# Shaping a minibinder for a DUF1722 helical surface

A protein surface that mixes greasy and charged side chains poses a double problem. A binder has to cover the hydrocarbon, yet any polar group it buries needs a partner to replace lost water. Here an 87-residue minibinder faces such a site, mostly helical, on a DUF1722 domain-containing protein from Clostridium novyi. All structures and binding outcomes below are computed, not measured.

Target: MLEVKDKEISAIKCTKVLNSIDLEDNKKNLIIKEQLEKYKYLVMERGLEFYTKLIERFTDSYDVIGFYEFIDEVLRENIKEKDFIKTFNEIWKDFNDEVTEAEHKQILKLINNDLDYKKVKEKLRKLAIKYHIKSMETSYYFYY

Starting binder: SNPFIDFVNKVRSILRSNGSYSLSSRVYVYRVIMEQINLVIEFYELDAGDPENRRYIYELRRLLKFVERIYRKVFPLYEEERRRASQ

Each mutant changes binder residues in the incumbent, the best design so far, and is compared with it.

## F43G

F43, on the binder's second helix, has no steady target contact. What does F43G do to the interaction?

Prediction: Nothing notable; the interaction holds. Glycine makes no steady contact either, so the ring seems dispensable at the interface. The starting design stays.

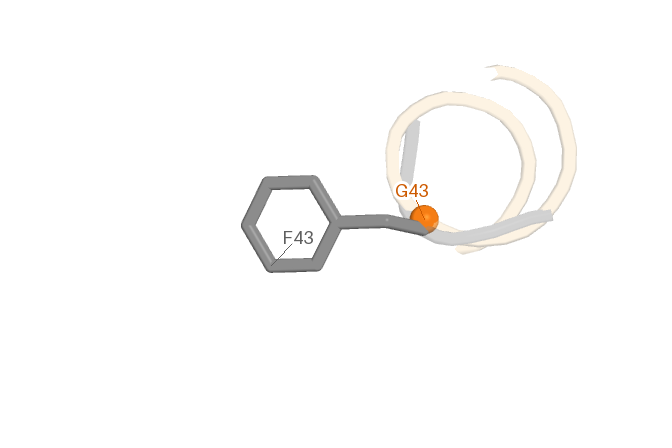
F43G, with no target residue near enough to draw; close-ups show old side chains in gray, new ones in orange and target residues in blue. In every panel, a dashed line is a polar contact in that particular model; some don't hold up in repeat predictions, and the text doesn't count them.

## K10R, S13T and E35Y

On the first helix, K10 forms a salt bridge with target D22, while S13 has no steady partner. E35, on the second, hydrogen-bonds to target S10, pairs with K13 and rests against C14. Is binding worse or better with these changes?

Prediction: Worse. R10 keeps the bridge and adds a hydrogen bond to target L18's backbone, and T13 stays idle. Y35 lies against target S10 and C14 without glutamate's polar links, a possible cost that this triple cannot isolate.

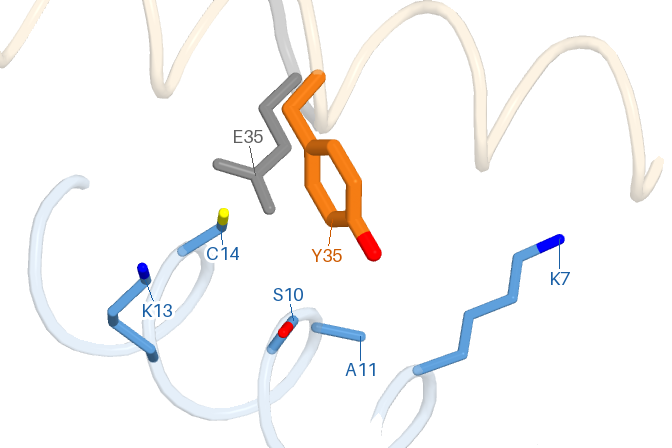
E35Y beside target K7, S10, A11, K13 and C14.

## I33M

I33, on the second helix, packs against target L18. I33M: keep or toss?

Prediction: Keep; binding improves. M33 touches the same leucine, and E35 loses its bridge to target K13, so the contacts don't explain the gain. Flexible, unbranched methionine may simply fit better. This becomes the incumbent.

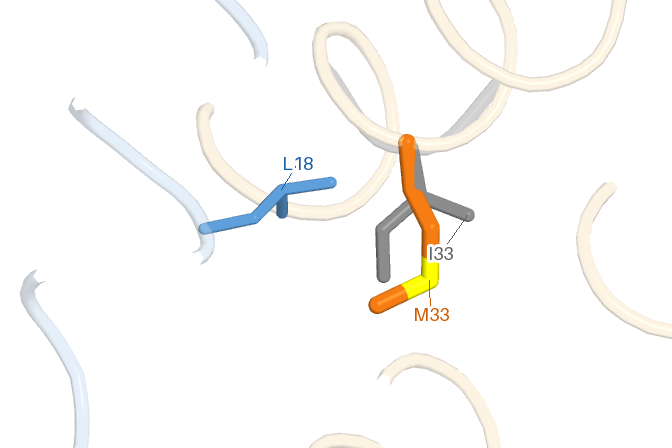
I33M beside target L18.

## Y21K, Y28V and Q36L

Loop residue Y21 touches target I21 and I65 and hydrogen-bonds to the former's backbone. On the second helix, Y28 lies across target I65, Y68, E69 and D72, hydrogen-bonding to D72. Q36 covers target C14 and L18 and hydrogen-bonds to T15. Do these changes tighten or loosen the complex?

Prediction: They loosen it greatly. K21 pairs with target D22 and L36 meets A11 and C14, but V28 retains only I65. Binder S25 and V29 also slip off that isoleucine. Losing the aromatic cover probably hurts, though no single change can be blamed.

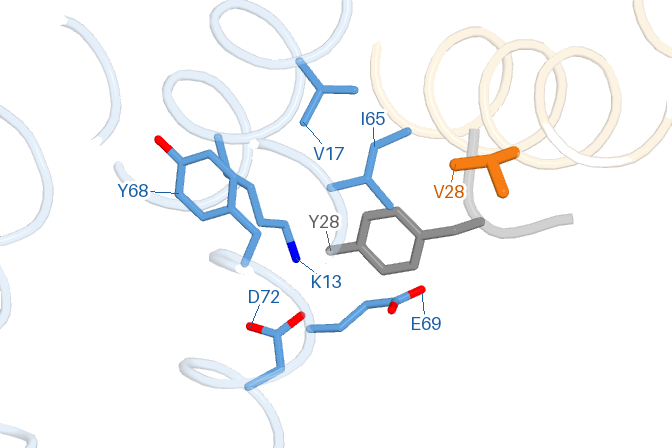
Y28V with target K13, V17, I65, Y68, E69 and D72.

## Y28F

This change removes only the hydroxyl from Y28, the group suited to hydrogen-bonding with target D72. Is it an improvement on the incumbent?

Prediction: No, it's a step backward. F28 packs against target V17, I65, Y68 and E69 but loses D72, suggesting that the hydrogen bond is worth having.

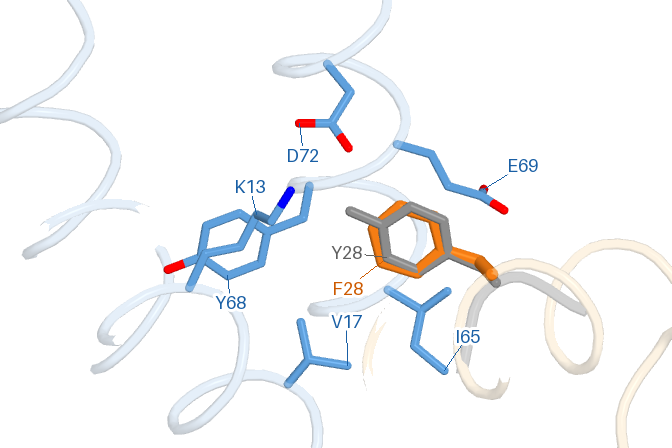
Y28F with target K13, V17, I65, Y68, E69 and D72.

## S24H, V29D and E42Q

Along the second helix, S24 grazes target E69, V29 sits against I65, and E42 forms a salt bridge with K7. What do these changes do to the interaction?

Prediction: They loosen it severely, and no reliable bound arrangement emerges. Pressing aspartate's charge against a greasy patch is a plausible cause, although the other changes may contribute.

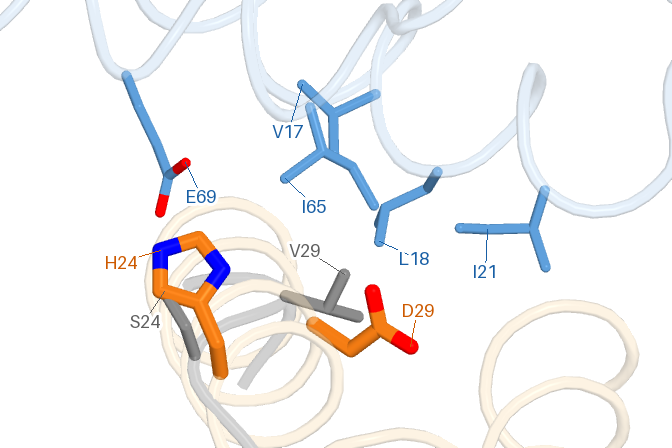
V29D and S24H, laid onto the earlier design's pose, with target V17, L18, I21, I65 and E69.

## K10L, Y28R and L39Q

In the incumbent, K10 only brushes target L18, N19 and D22. Y28 spans target I65 through D72, and L39, farther down the second helix, covers A11. Is binding worse or better?

Prediction: Much worse. The mutant cannot be placed on the target with confidence. Putting polar side chains at both 28 and 39 may spoil the packing there.

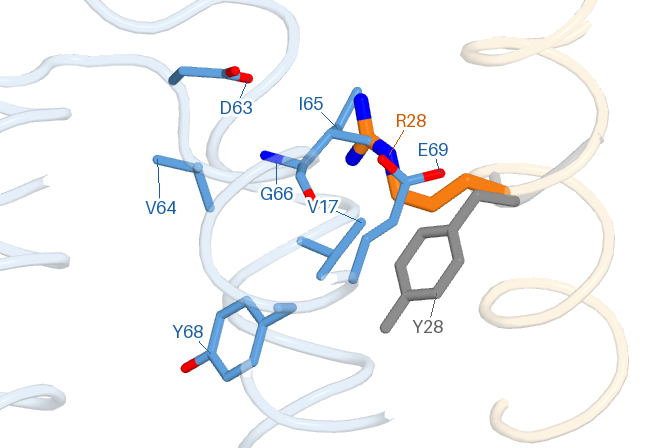
Y28R, laid onto the earlier design's pose, with target V17, D63, V64, I65, G66, Y68 and E69.

## Y28F, V32I and Q36H

These positions line one face of the second helix. Y28 bonds to target D72, V32 nestles against C14, V17 and L18, and Q36 bonds to T15. Keep or toss?

Prediction: Either; binding is about the same. F28 again loses target D72, but I32 adds K13 to its contacts and H36 packs against C14, T15 and L18. E35 regains its salt bridge too. Since Y28F alone is predicted to weaken binding, its companions appear to compensate. The incumbent stays.

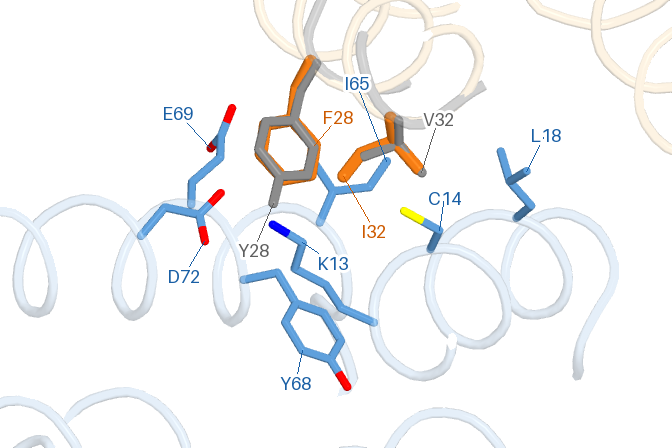
Y28F and V32I with target K13, C14, L18, I65, Y68, E69 and D72.

## I14V, S25V and E35M

I14, on the first helix, touches target L18 and I21. On the second, S25 touches target I65, while E35 bonds to S10 and rests on C14. Does the complex tighten or loosen?

Prediction: It loosens sharply. V14 keeps only target I21, M35 keeps only C14, and V25 hardly meets I65. Binder Y21 and V29 lose that isoleucine as well, so branched valine at 25 may be disturbing the local fit.

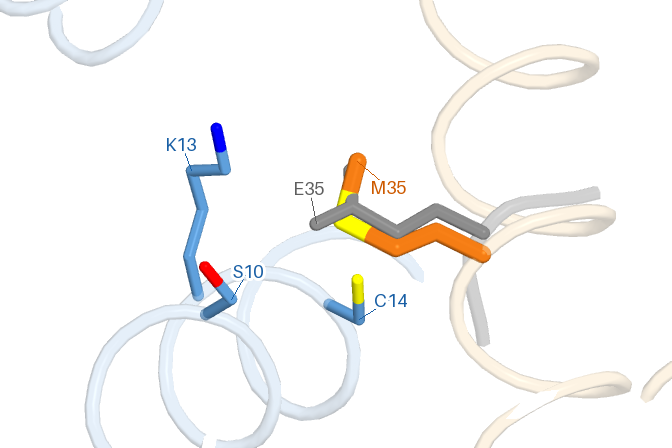
E35M beside target S10, K13 and C14.

## Y28I

Y28 lays its ring over target I65, Y68 and E69 and bonds to D72. Is isoleucine an improvement?

Prediction: No, it's a long step backward, with no trustworthy binding pose. Greasiness alone seems unable to replace a flat ring with a polar tip.

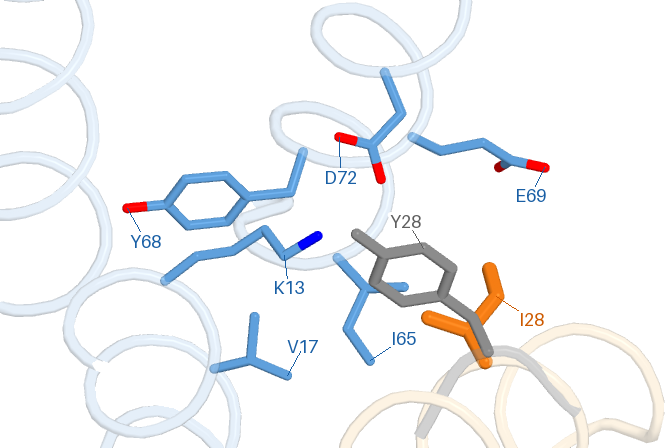
Y28I with target K13, V17, I65, Y68, E69 and D72.

## K10G, S13R and V32A

K10 skims target L18, N19 and D22, S13 has no steady partner, and V32 packs against target C14, V17 and L18. What happens to the interaction?

Prediction: It loosens greatly, even though R13 pairs with target D22. G10 has no steady contact, and A32 loses target V17, which Y28 now touches. Alanine may leave a hollow, and glycine may destabilize the first helix.

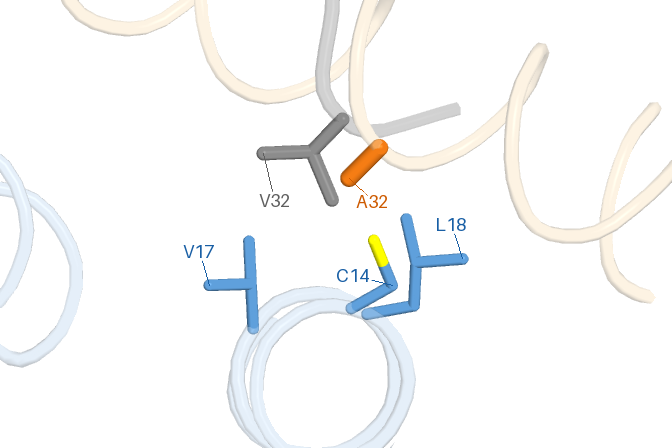
V32A with target C14, V17 and L18.

## I14V

This change alone trims a carbon from I14, which rests on target L18 and I21. Is binding worse or better?

Prediction: Neither; it is essentially unchanged, and the incumbent stays. V14 reaches both residues. The earlier triple's decline therefore probably comes from S25V, E35M or the combination.

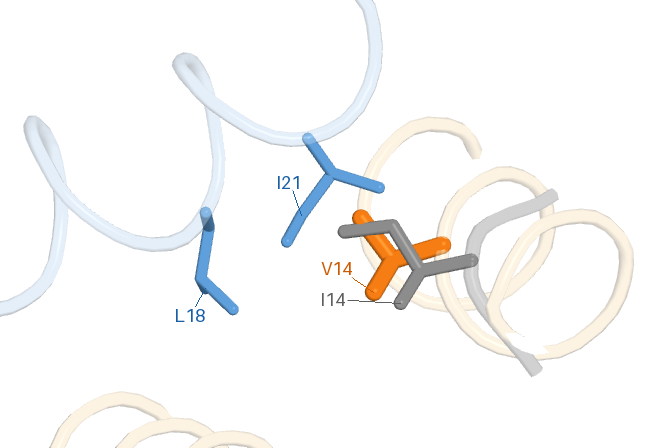
I14V beside target L18 and I21.

## S24I

S24, early in the second helix, makes glancing contact with target E69. S24I: keep or toss?

Prediction: Toss; binding worsens. I24 has the same faint contact, which leaves the result unexplained. Perhaps a greasy group is unwelcome beside a carboxylate.

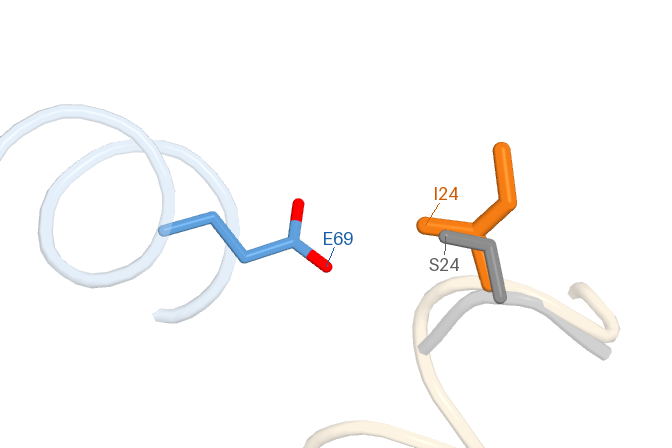
S24I beside target E69.

## Y28F, V29Q and L39F

Y28 bonds to target D72, V29 packs against I65, and L39 against A11. Do these changes tighten or loosen the complex?

Prediction: They loosen it drastically, leaving no dependable pose. Y28F alone costs less, which implicates the added polarity at 29, the bulk at 39, or both.

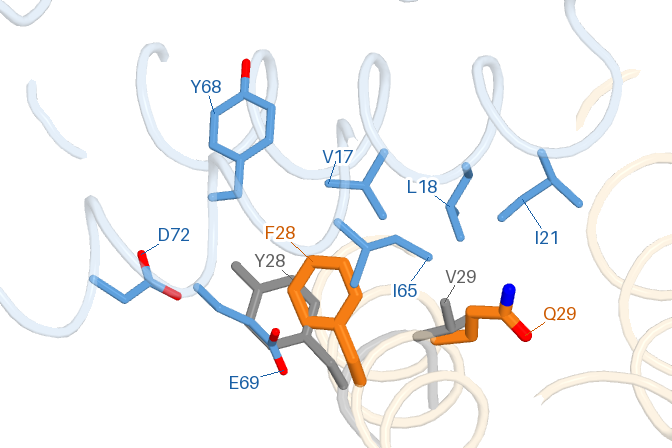
Y28F and V29Q, laid onto the earlier design's pose, with target V17, L18, I21, I65, Y68, E69 and D72.

## S13A

S13, on the first helix, has no lasting target contact. Is alanine an improvement?

Prediction: No, it's on par. A13 is equally uninvolved, so the hydroxyl appears to matter little. The incumbent keeps serine.

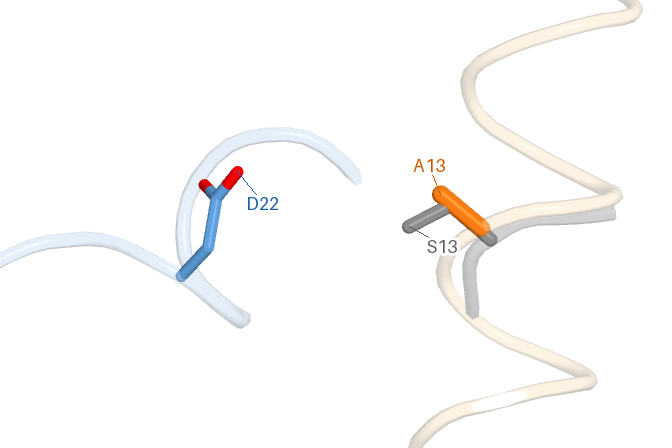
S13A near target D22.

## M33V

M33 leans on target L18. What does valine do to the interaction?

Prediction: It loosens it greatly. V33 still touches that leucine, but Q36 loses its hydrogen bond to target T15. With methionine ahead of isoleucine and valine well behind, reach and flexibility seem to count here.

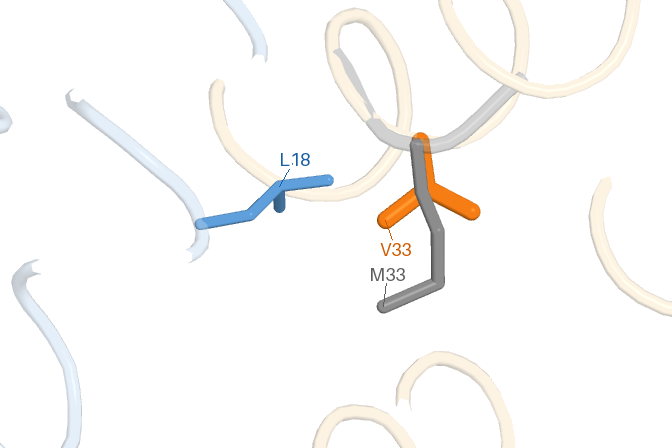
M33V beside target L18.

## K10Q

K10 sits loosely beside target L18, N19 and D22. Is binding worse or better with glutamine?

Prediction: Better. Q10 packs against target L18 and hydrogen-bonds to N19. A well-placed neutral amide apparently offers more than a charge without a steady partner. K10Q joins I33M in the incumbent.

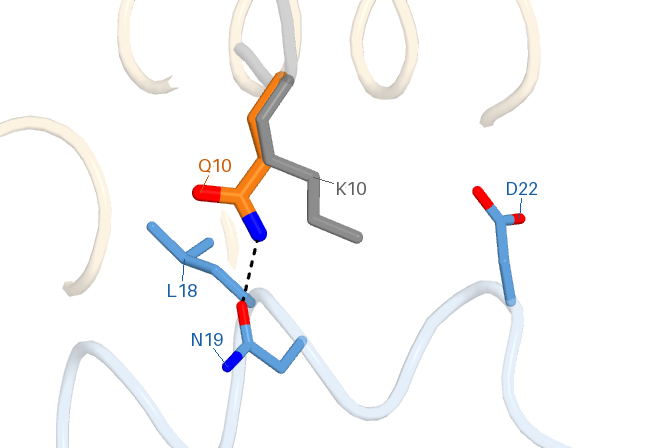
K10Q with target L18, N19 and D22.

## S17K, Q36M and V40L

S17, in the loop, and V40, on the second helix, have no steady target contacts. Q36 covers target C14 and L18 and bonds to T15. Keep or toss?

Prediction: Keep; binding improves. K17 forms a salt bridge with target D22, M36 packs against A11 and C14, and L40 remains uninvolved. The new charge pair and packing may outweigh lost hydrogen bonds to target T15 and S10, but credit cannot be divided. All three changes enter the incumbent.

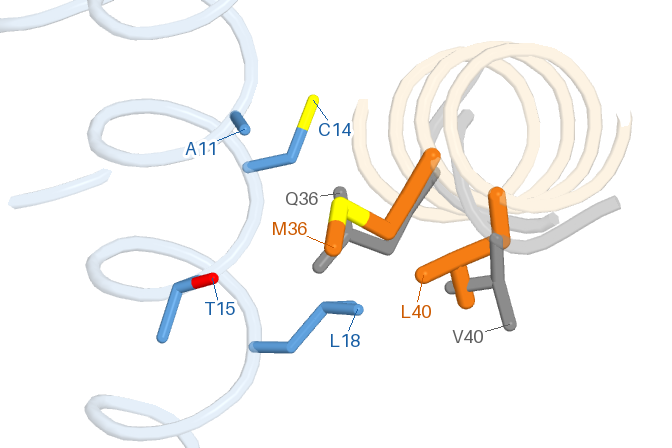
Q36M and V40L with target A11, C14, T15 and L18.

## Y28L

Y28 now touches target V17, I65, Y68 and E69 and still bonds to D72. Does leucine tighten or loosen the complex?

Prediction: It loosens it greatly. L28 retains only target I65 and E69, probably because it lacks both tyrosine's breadth and its hydroxyl.

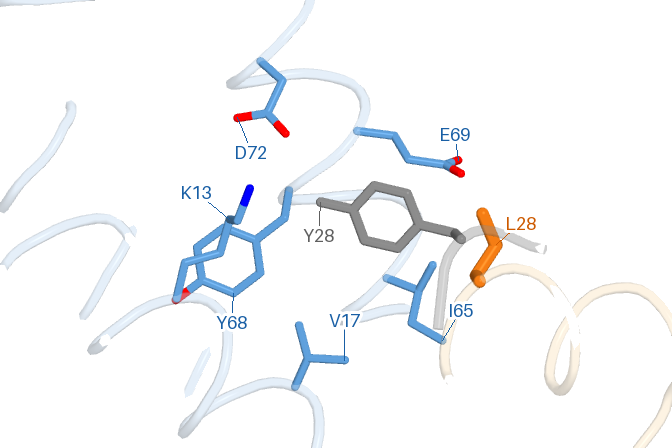
Y28L with target K13, V17, I65, Y68, E69 and D72.

## What this target wants

The best design carries K10Q, S17K, I33M, Q36M and V40L. It is predicted to bind far better than the starting design, with a confidently modelled interface.

Final binder: SNPFIDFVNQVRSILRKNGSYSLSSRVYVYRVMMEMINLLIEFYELDAGDPENRRYIYELRRLLKFVERIYRKVFPLYEEERRRASQ

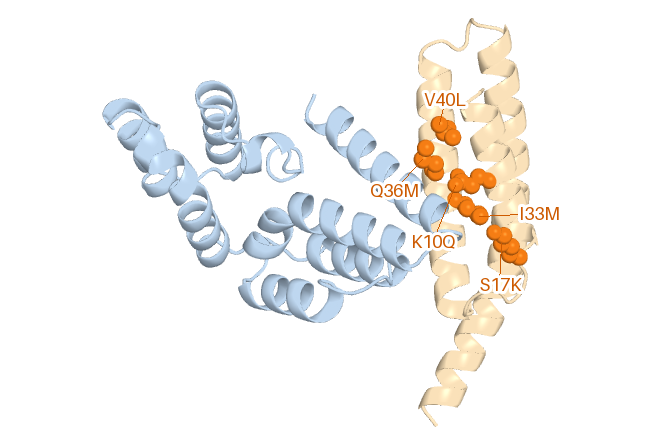
The whole final complex, with the target in pale blue, the binder in pale orange and side chains that differ from the start as orange spheres.

The predictions favor a hydrophobic stripe along the binder's second helix. Tyrosine at 28 offers a ring for target I65 and Y68 and a hydroxyl for D72. Valine at 29 meets target I65, valine at 32 covers C14, V17 and L18, and methionine at 33 reaches L18. M36 and L39 extend the stripe over target A11, while isoleucine or valine serves at 14.

Around that stripe, the favored design matches polar groups to partners: Q10 to target N19, K17 to D22, E35 to K13 and E42 to K7. Positions 13 and 43 look tolerant.

The predictions argue against aliphatic residues at 28, valine at 33 and isoleucine at 24. With less certainty, because these changes come only in combinations, they also discourage replacing Y21 or S25, shrinking V32 and putting polar side chains at 29 or 39.